The target is a NigD-like protein from Bacteroides.

Target sequence: MRLKALYIILIFLSFISCTGEENSYVYPSVKLEFISAQTNASGKIISLTTDKDATYTVEKDRTDSKLSANALQRIVCNYIATEPADNSQNASAVIYSLIKAVSPTPVKLASGAQMKTDPVDIQSVWLSGRYINMTLQVMLQSKTHLFHFIETNTTIKNGVPSINLTLYHDKNDDVEAYTKIAYLSVPLDKYIQQYPNGFNVSMSIQTFNDGVKTYTFTYPSSII

Starting binder sequence: MTFEEALRKVFEDIPEIQRERLEELIKNKGTIEDYEEFAKDVEGEERFMLLMLLDQKEEHDNKK

Backbone model:
Amino acid sequence: MRLKALYIILIFLSFISCTGEENSYVYPSVKLEFISAQTNASGKIISLTTDKDATYTVEKDRTDSKLSANALQRIVCNYIATEPADNSQNASAVIYSLIKAVSPTPVKLASGAQMKTDPVDIQSVWLSGRYINMTLQVMLQSKTHLFHFIETNTTIKNGVPSINLTLYHDKNDDVEAYTKIAYLSVPLDKYIQQYPNGFNVSMSIQTFNDGVKTYTFTYPSSII
Amino acid sequence: MTFEEALRKVFEDIPEIQRERLEELIKNKGTIEDYEEFAKDVEGEERFMLLMLLDQKEEHDNKK
């Protein structure tokens, strides 16, 4: 009688173990993040570096993307990071979506070139590590729009360099038929190198209905 | 939560035609490959959310 009762308990425990695995699924997170992707000689992404300088080895790329070889590429992606099993391993990531960000180095407008400030709407603009990241609403139909970050001037205010950028946007006479989100990222690396004691930077953007909007940041970020 | 519960939550706000395809896959115990084929017709966030769930399912199936 006691042996049969123990046998029933053992059978019940085995059944519970199998049922436990059925409920182990986690609802997916849907966050797009601006991030730097390092590629190998084949143009495959091998690592991700966040704007806070966390680095992940890419275990799998579900997008099967081929980017420029041996390059650091600004992207917006959805990924899942996994902490390593032991201290000897790097953190890893799986990529599930990828959008190339527009990320040219700021330049001065070439002599004789026309400044183009065709309007956009602004979803967000923020300083993130060594970048100004932006999400813009662009009205378009079929033509290639050209974006640049133009240094309009640099001044000194109270001994601090102030770099003023304007968004160059040429819609190339495109029809404003529907709205898409454009992802832009301003690399600040040359200013960080030029001004090791810090600087102010502004981004001025022509909008459809609210004139020119100017966003001003202090680098390094002041955290109070 | 179960795989089916997570799938239905991901796709709670999709077009009726896609919901009907998804429910048919669930009813017929679709394979990972069947769901990857469905994913090709899904746009936006739901597509990569599905791929995340399929990676969880693959991991779950490999823990036999």
């Amino acid at each position: 009688m006691r042996l049969k009762a123990l046998y029933i308990i053992l059978i019940f425990l085995s059944f519970i173990s199998c049922t436990g695995e059925e409920n182990s699924y986690v609802y997916p997170s849907v966050k797009l993040e601006f991030i730097s992707a390092q590629t190998n000689a084949s143009g495959k992404i091998i690592s991700l570096t966040t704007d806070k300088d966390a680095t992940y080895t890419v275990e799998k790329d579900r997008t099967d993307s081929k980017l420029s070889a041996n390059a650091l590429q600004r992207i917006v992606c959805n990924y899942i990071a996994t902490e390593p099993a032991d201290n000897s391993q790097n953190a890893s990531a799986v990529i599930y979506s990828l959008i190339k960000a527009v990320s040219p180095t700021p330049v001065k407008l070439a002599s004789g070139a026309q400044m183009k400030t065709d309007p956009v709407d602004i979803q967000s603009v923020w300083l993130s590590g060594r970048y100004i990241n932006m999400t813009l609403q662009v009205m378009l139909q079929s033509k290639t729009h050209l974006f640049h970050f133009i240094e309009t001037n640099t001044t000194i205010k109270n001994g601090v360099p102030s770099i003023n950028l304007t968004l160059y946007h040429d819609k190339n006479d495109d029809v404003e038929a529907y709205t898409k989100i454009a992802y832009l990222s301003v690399p600040l690396d040359k200013y960080i190198q030029q001004y090791p004691n810090g600087f102010n930077v502004s981004m001025s953007i022509q909008t459809f209905n609210d004139g020119v909007k100017t966003y001003t940041f202090t680098y390094p970020s002041s955290i109070i | 939560m179960t795989f089916e519960e997570a799938l239905r939550k991901v796709f709670e706000d999709i077009p009726e035609i896609q919901r009907e395809r998804l429910e048919e896959l669930i009813k017929n115990k679709g394979t990972i490959e069947d769901y990857e084929e469905f994913a090709k017709d899904v746009e936006g966030e739901e597509r990569f959310m599905l791929l995340m769930l399929l990676d969880q399912k693959e991991e779950h199936d490999n823990k036999k």

Every structure here, and every rise, fall or lack of change in affinity, is a computational prediction and not a measurement.

The first candidate carries H60K, in the binder's fourth helix. H60 hydrogen bonds to the backbone of target E21 and rests against E21 and Y25. Predicted affinity is about the same, so the starting design remains the current lead. The lysine keeps Y25 but leaves E21 to touch and hydrogen bond with target S24, which looks like an even trade of polar partners.

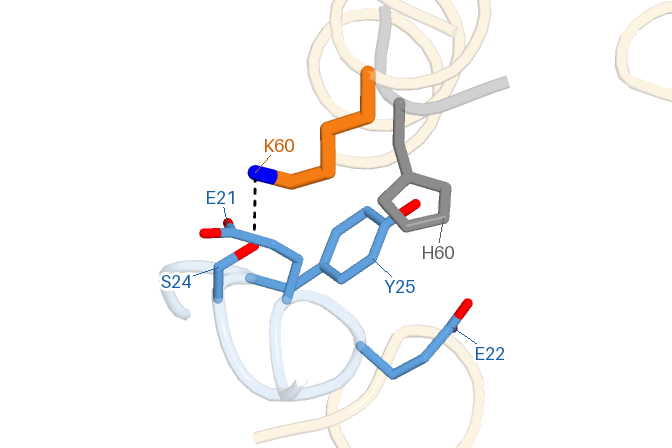
H60K is shown near target E21, E22, S24 and Y25, with the old side chain in gray, the new one in orange and target residues in blue. Dashes in these pictures mark polar contacts in a single prediction; a bond that most other predictions lack is treated as absent in the text.

V10Y alters the binder's first helix, where the valine sits against target Y27 and P28. This candidate has lower predicted affinity and is dropped. The tyrosine touches only Y27. Binder L53 gains target Y25, but M1 and K9 lose Y27, and M1 loses its backbone hydrogen bond to Y25. The large ring probably crowds the helix away from this target loop.

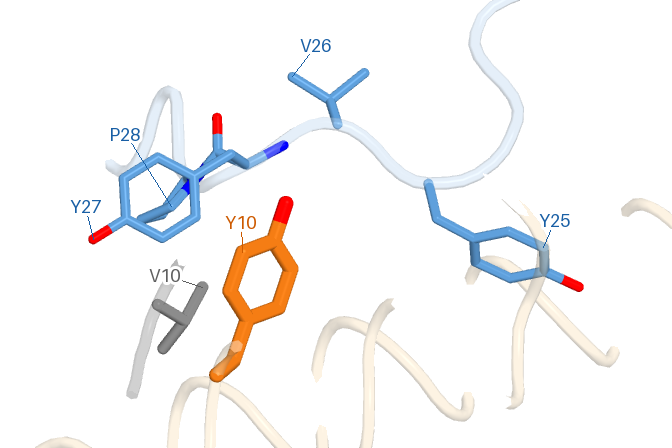
V10Y is shown with target Y25, V26, Y27 and P28.

Next is M52W, in the fourth helix, replacing a methionine that contacts target P28, I80 and Y96. Predicted affinity falls, and the methionine stays. Tryptophan keeps those partners and adds V26, while binder H60 gains a hydrogen bond to S24. However, binder M1, V10 and F48 lose target Y27, P28 and S97, respectively. The rigid indole may fit only by displacing other parts of the interface.

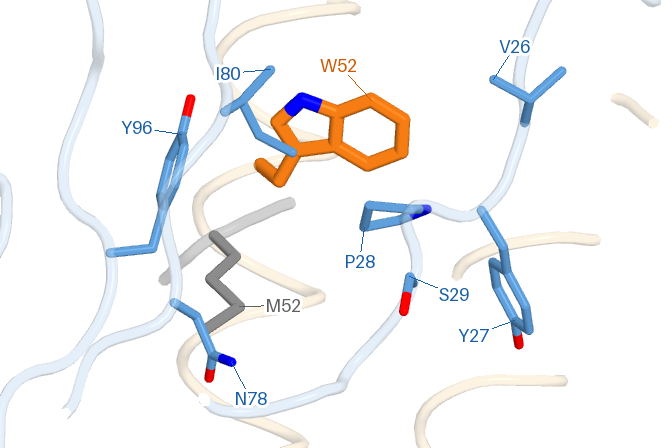
M52W is shown among target V26, P28, N78, I80 and Y96.

A6I mutates a first-helix alanine that only grazes target Y27. Predicted affinity is higher, and this candidate becomes the current lead. Isoleucine lies against target Y25, V26 and Y27. Around it, binder L53 gains Y25, M1 loses Y27, and V10 and L53 lose P28. The likely benefit is that a branched hydrophobic side chain fills space the alanine leaves empty, covering a nonpolar stretch of the loop.

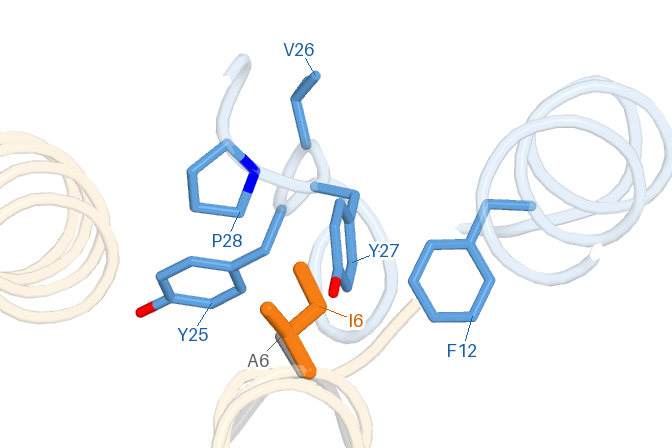
A6I is shown with target Y25, V26, Y27 and P28, with the old binder laid onto the new pose.

In the fourth helix, F48A replaces a ring that touches target V30, N78, Y96 and S97. The result is higher predicted affinity, so the current lead now carries A6I and F48A. Alanine retains only Y96, and binder H60 picks up target S24. The contacts do not readily explain the gain. Perhaps the ring is too bulky beside polar N78 and S97, and removing it lets the helix settle.

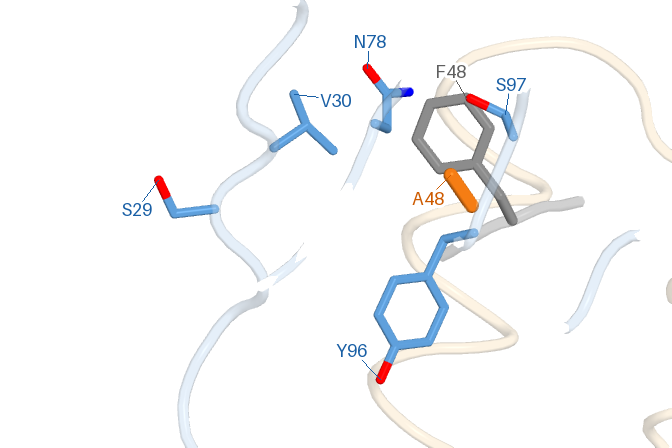
F48A is shown with target V30, N78, Y96 and S97.

M52Q mutates the methionine that, in the current lead, touches target P28, V30, I80 and Y96. Predicted affinity rises, and M52Q joins the mutations carried forward. Glutamine keeps P28, I80 and Y96 and forms hydrogen bonds to N78 and the backbone of S29. The V30 contact goes, as does binder H60's contact with S24. Glutamine seems to suit a mixed site: its carbon stem meets the hydrophobic residues while its amide satisfies the polar groups beside them.

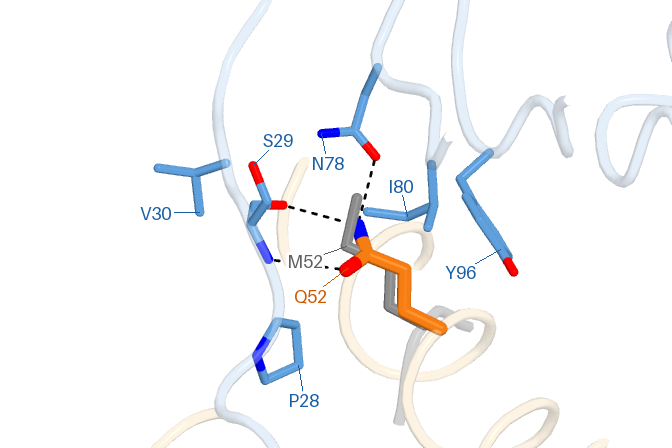
M52Q is shown with target P28, S29, N78, I80 and Y96.

D55E lengthens an acidic side chain in the fourth helix. D55 forms salt bridges with target K60 and R62, and both touches and hydrogen bonds to Y96. Predicted affinity is far lower, and the current lead keeps D55. Glutamate holds on to R62 and Y96 but loses the salt bridge to K60. Since the charge is unchanged, geometry is the probable cause: the extra methylene moves the carboxylate from the spot where it can serve all these partners together.

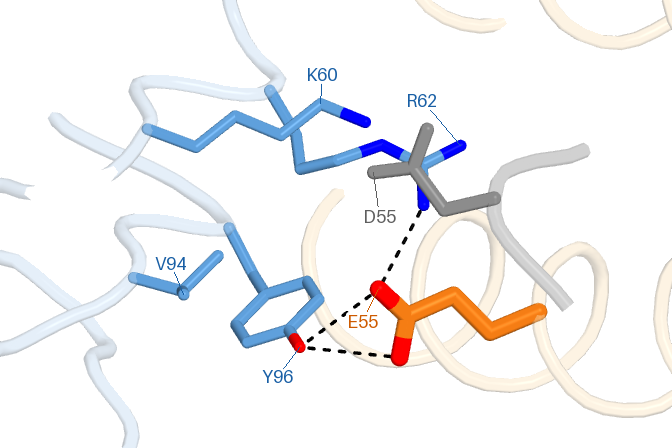
D55E is shown with target K60, R62, V94 and Y96.

H60K is now tried on the current lead, where the binder's histidine touches only target Y25. Predicted affinity holds steady, and the mutation is not kept. Lysine retains Y25, touches S24 and hydrogen bonds to both its side chain and its backbone. Such bonds may add little if the same groups would otherwise be satisfied by water.

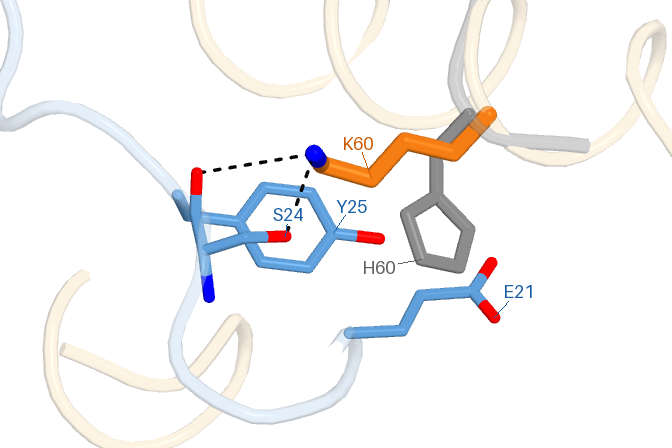
H60K is shown near target E21, S24 and Y25.

K9L replaces a first-helix lysine that lies along target Y27. There is no real change in predicted affinity, so K9 stays. Leucine makes the same contact, which suggests that the carbon portion of lysine already supplies what the tyrosine ring needs.

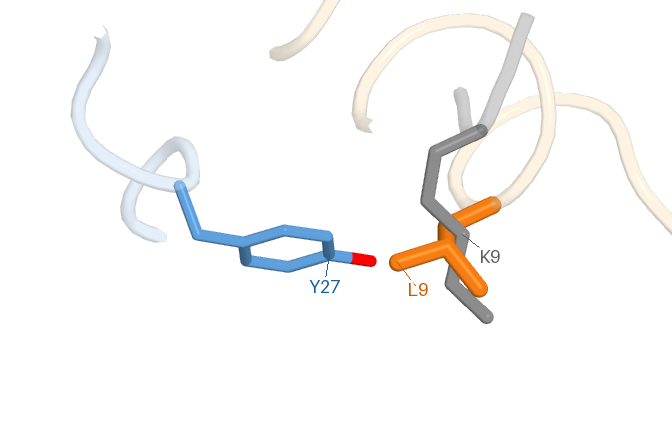
K9L is shown beside target Y27.

The next candidate carries M49L, at a fourth-helix position touching target Y27, P28 and V30. Its predicted affinity matches that of the current lead, which stands. Leucine reaches the same residues, so this patch apparently accepts a medium-sized hydrophobic side chain whether straight or branched.

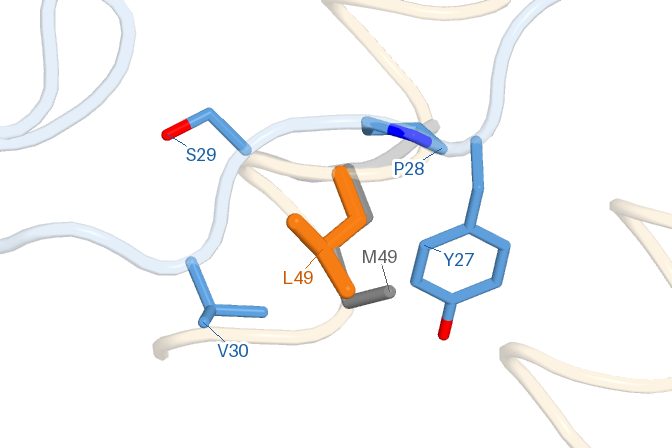
M49L is shown with target Y27, P28, S29 and V30.

V10I enlarges a first-helix valine that now contacts only target Y27. Predicted affinity is essentially unchanged, and valine is retained. Isoleucine keeps Y27 and also reaches P28. Taken with V10Y, this suggests there is room for an extra carbon, to no clear advantage, but not for an aromatic ring.

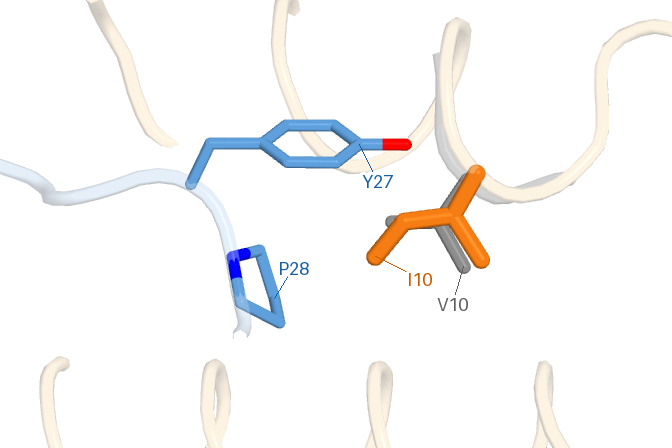
V10I is shown with target Y27 and P28.

D13N removes a charge from a binder loop, at a residue with no lasting contact with the target. Predicted affinity stays level, and the mutation is set aside. Asparagine finds no stable partner either, so the position is probably too far from the target to matter much.

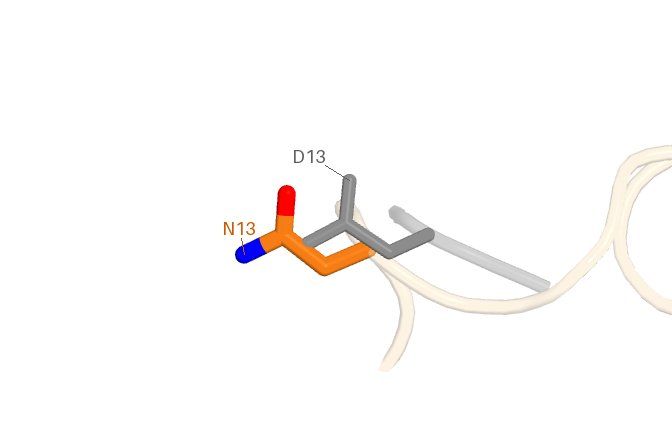
D13N is shown, with no target residue close enough to be drawn.

L51M changes a fourth-helix leucine that rests on target R62 and Y96. The candidate is comparable in predicted affinity and does not replace the current lead. Methionine keeps both contacts, and binder R47 gains a hydrogen bond to the backbone of R62, without evident benefit. Either side chain seems able to cover the tyrosine ring and the arginine's carbon stem.

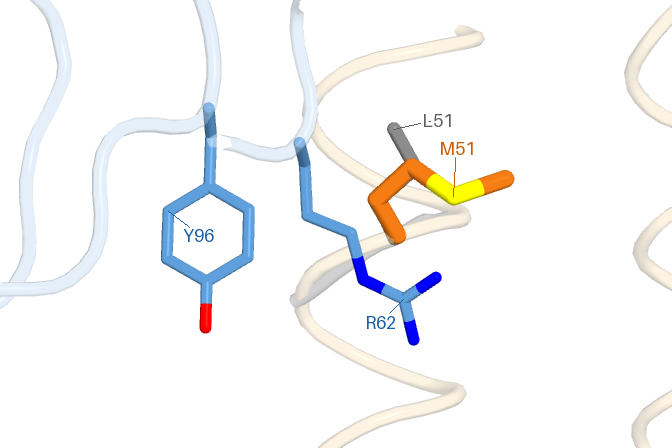
L51M is shown with target R62 and Y96.

L53D puts an acid in place of a fourth-helix leucine that touches target Y25. Predicted affinity drops sharply, and the mutation is rejected. The complex cannot be modelled reliably, so there are no new contacts to interpret. A charge in these hydrophobic surroundings would plausibly be costly to bury, and aspartate may also weaken the helix.

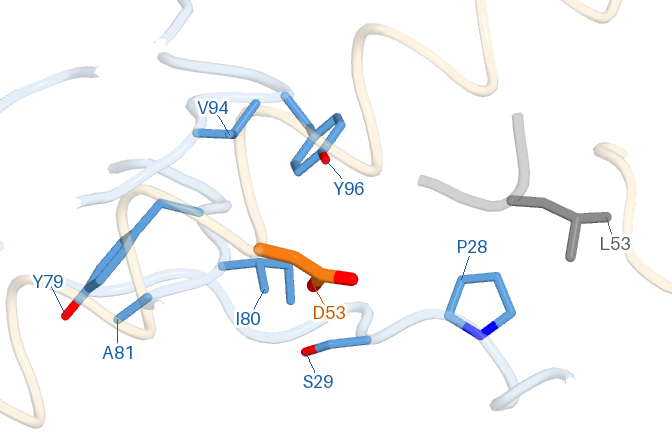
L53D is shown with target P28, S29, I80 and Y96, with the variant laid onto the earlier design's pose.

Q52L replaces the binder glutamine that contacts target P28, I80 and Y96 and hydrogen bonds to N78 and the S29 backbone. This gives much lower predicted affinity, so Q52 remains. Leucine preserves the nonpolar contacts, and binder M1 regains Y27, but the hydrogen bonds are gone. Methionine and tryptophan lack them too, which supports the idea that the amide is what sets glutamine apart. Leucine's branched shape may add to the penalty.

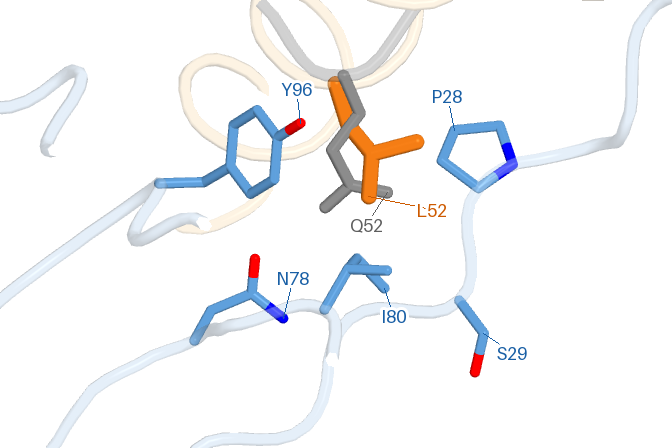
Q52L is shown with target P28, S29, N78, I80 and Y96.

K9M returns to the binder lysine lying against target Y27. Predicted affinity is again similar, and the current lead is unchanged. Methionine touches Y27 just as lysine and leucine do, so the contact seems to depend on a nonpolar stretch of side chain and not on charge.

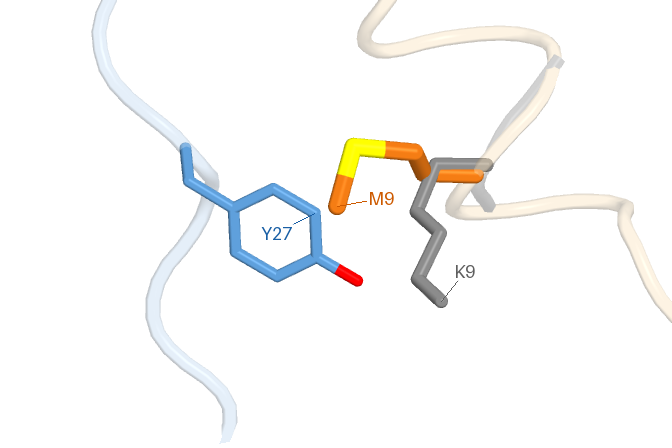
K9M is shown beside target Y27.

L53V shortens the binder leucine that contacts target Y25. The effect on predicted affinity is neutral, and leucine is kept. Valine touches P28 instead of Y25. Set beside L53D, this suggests that hydrophobic character matters more here than exact size or partner.

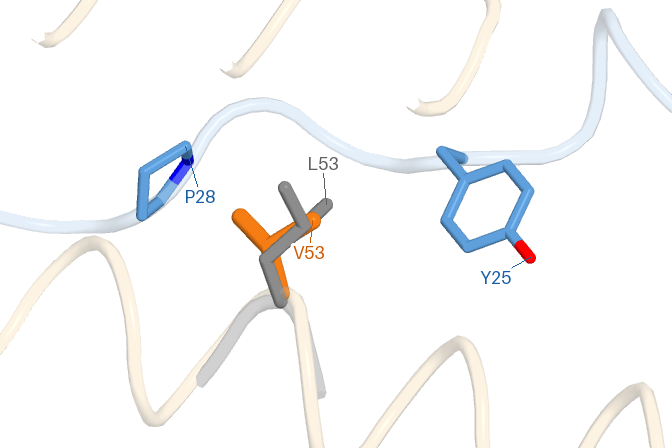
L53V is shown with target Y25 and P28.

K57D reverses the charge of a fourth-helix lysine that rests against target Y25. Predicted affinity is far lower, and the mutation is discarded. No trustworthy arrangement of the complex emerges, leaving the reason uncertain. Aspartate lacks the long stem that covers the ring, and its charge may be repelled by target E21 and E22, a few residues before Y25.

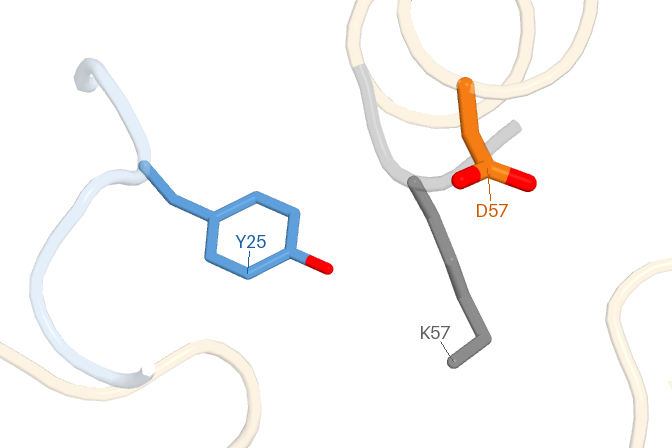
K57D is shown beside target Y25, with the variant laid onto the earlier design's pose.

The best design overall carries A6I, F48A and M52Q. Its predicted affinity is far higher than that of the starting binder, and its interface is modelled with confidence.

Final binder sequence: MTFEEILRKVFEDIPEIQRERLEELIKNKGTIEDYEEFAKDVEGEERAMLLQLLDQKEEHDNKK

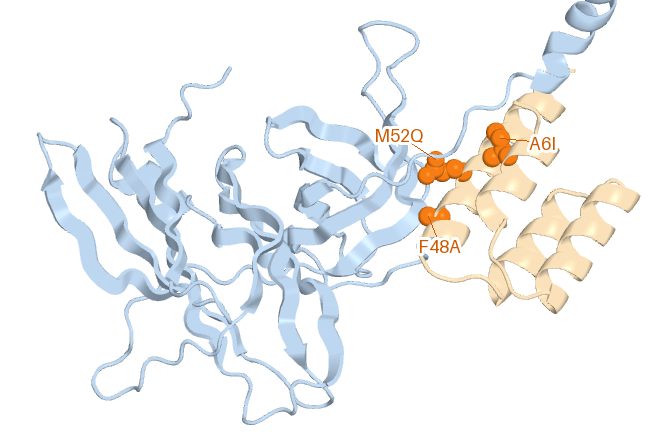
The whole final complex is shown with the target in pale blue, the binder in pale orange and the side chains that differ from the start as orange spheres.

Along the target loop from Y25 to V30, the predictions favor hydrophobic side chains of moderate size. Isoleucine is preferred to alanine at binder position 6. Valine or isoleucine serves at 10, methionine or leucine at 49, and leucine or valine at 53, while lysine, leucine and methionine all suit position 9. Binder K57 is best kept against Y25. Backbone hydrogen bonds from binder M1 to target N23 and Y25, and the bond from Q56 to the V26 backbone, also hold this loop in the model, though neither binder residue is mutated here.

Around target Y96, the predictions favor more exact chemistry: a small residue at binder position 48, glutamine at 52 to bond with N78 and the S29 backbone, and aspartate at 55 to join target K60, R62 and Y96. Leucine or methionine serves at 51, and the mutations tried at binder positions 13 and 60 make little difference. The predictions disfavor bulky aromatics at 10, 48 and 52, a purely hydrophobic side chain at 52, the longer acid at 55, and aspartate at 53 or 57.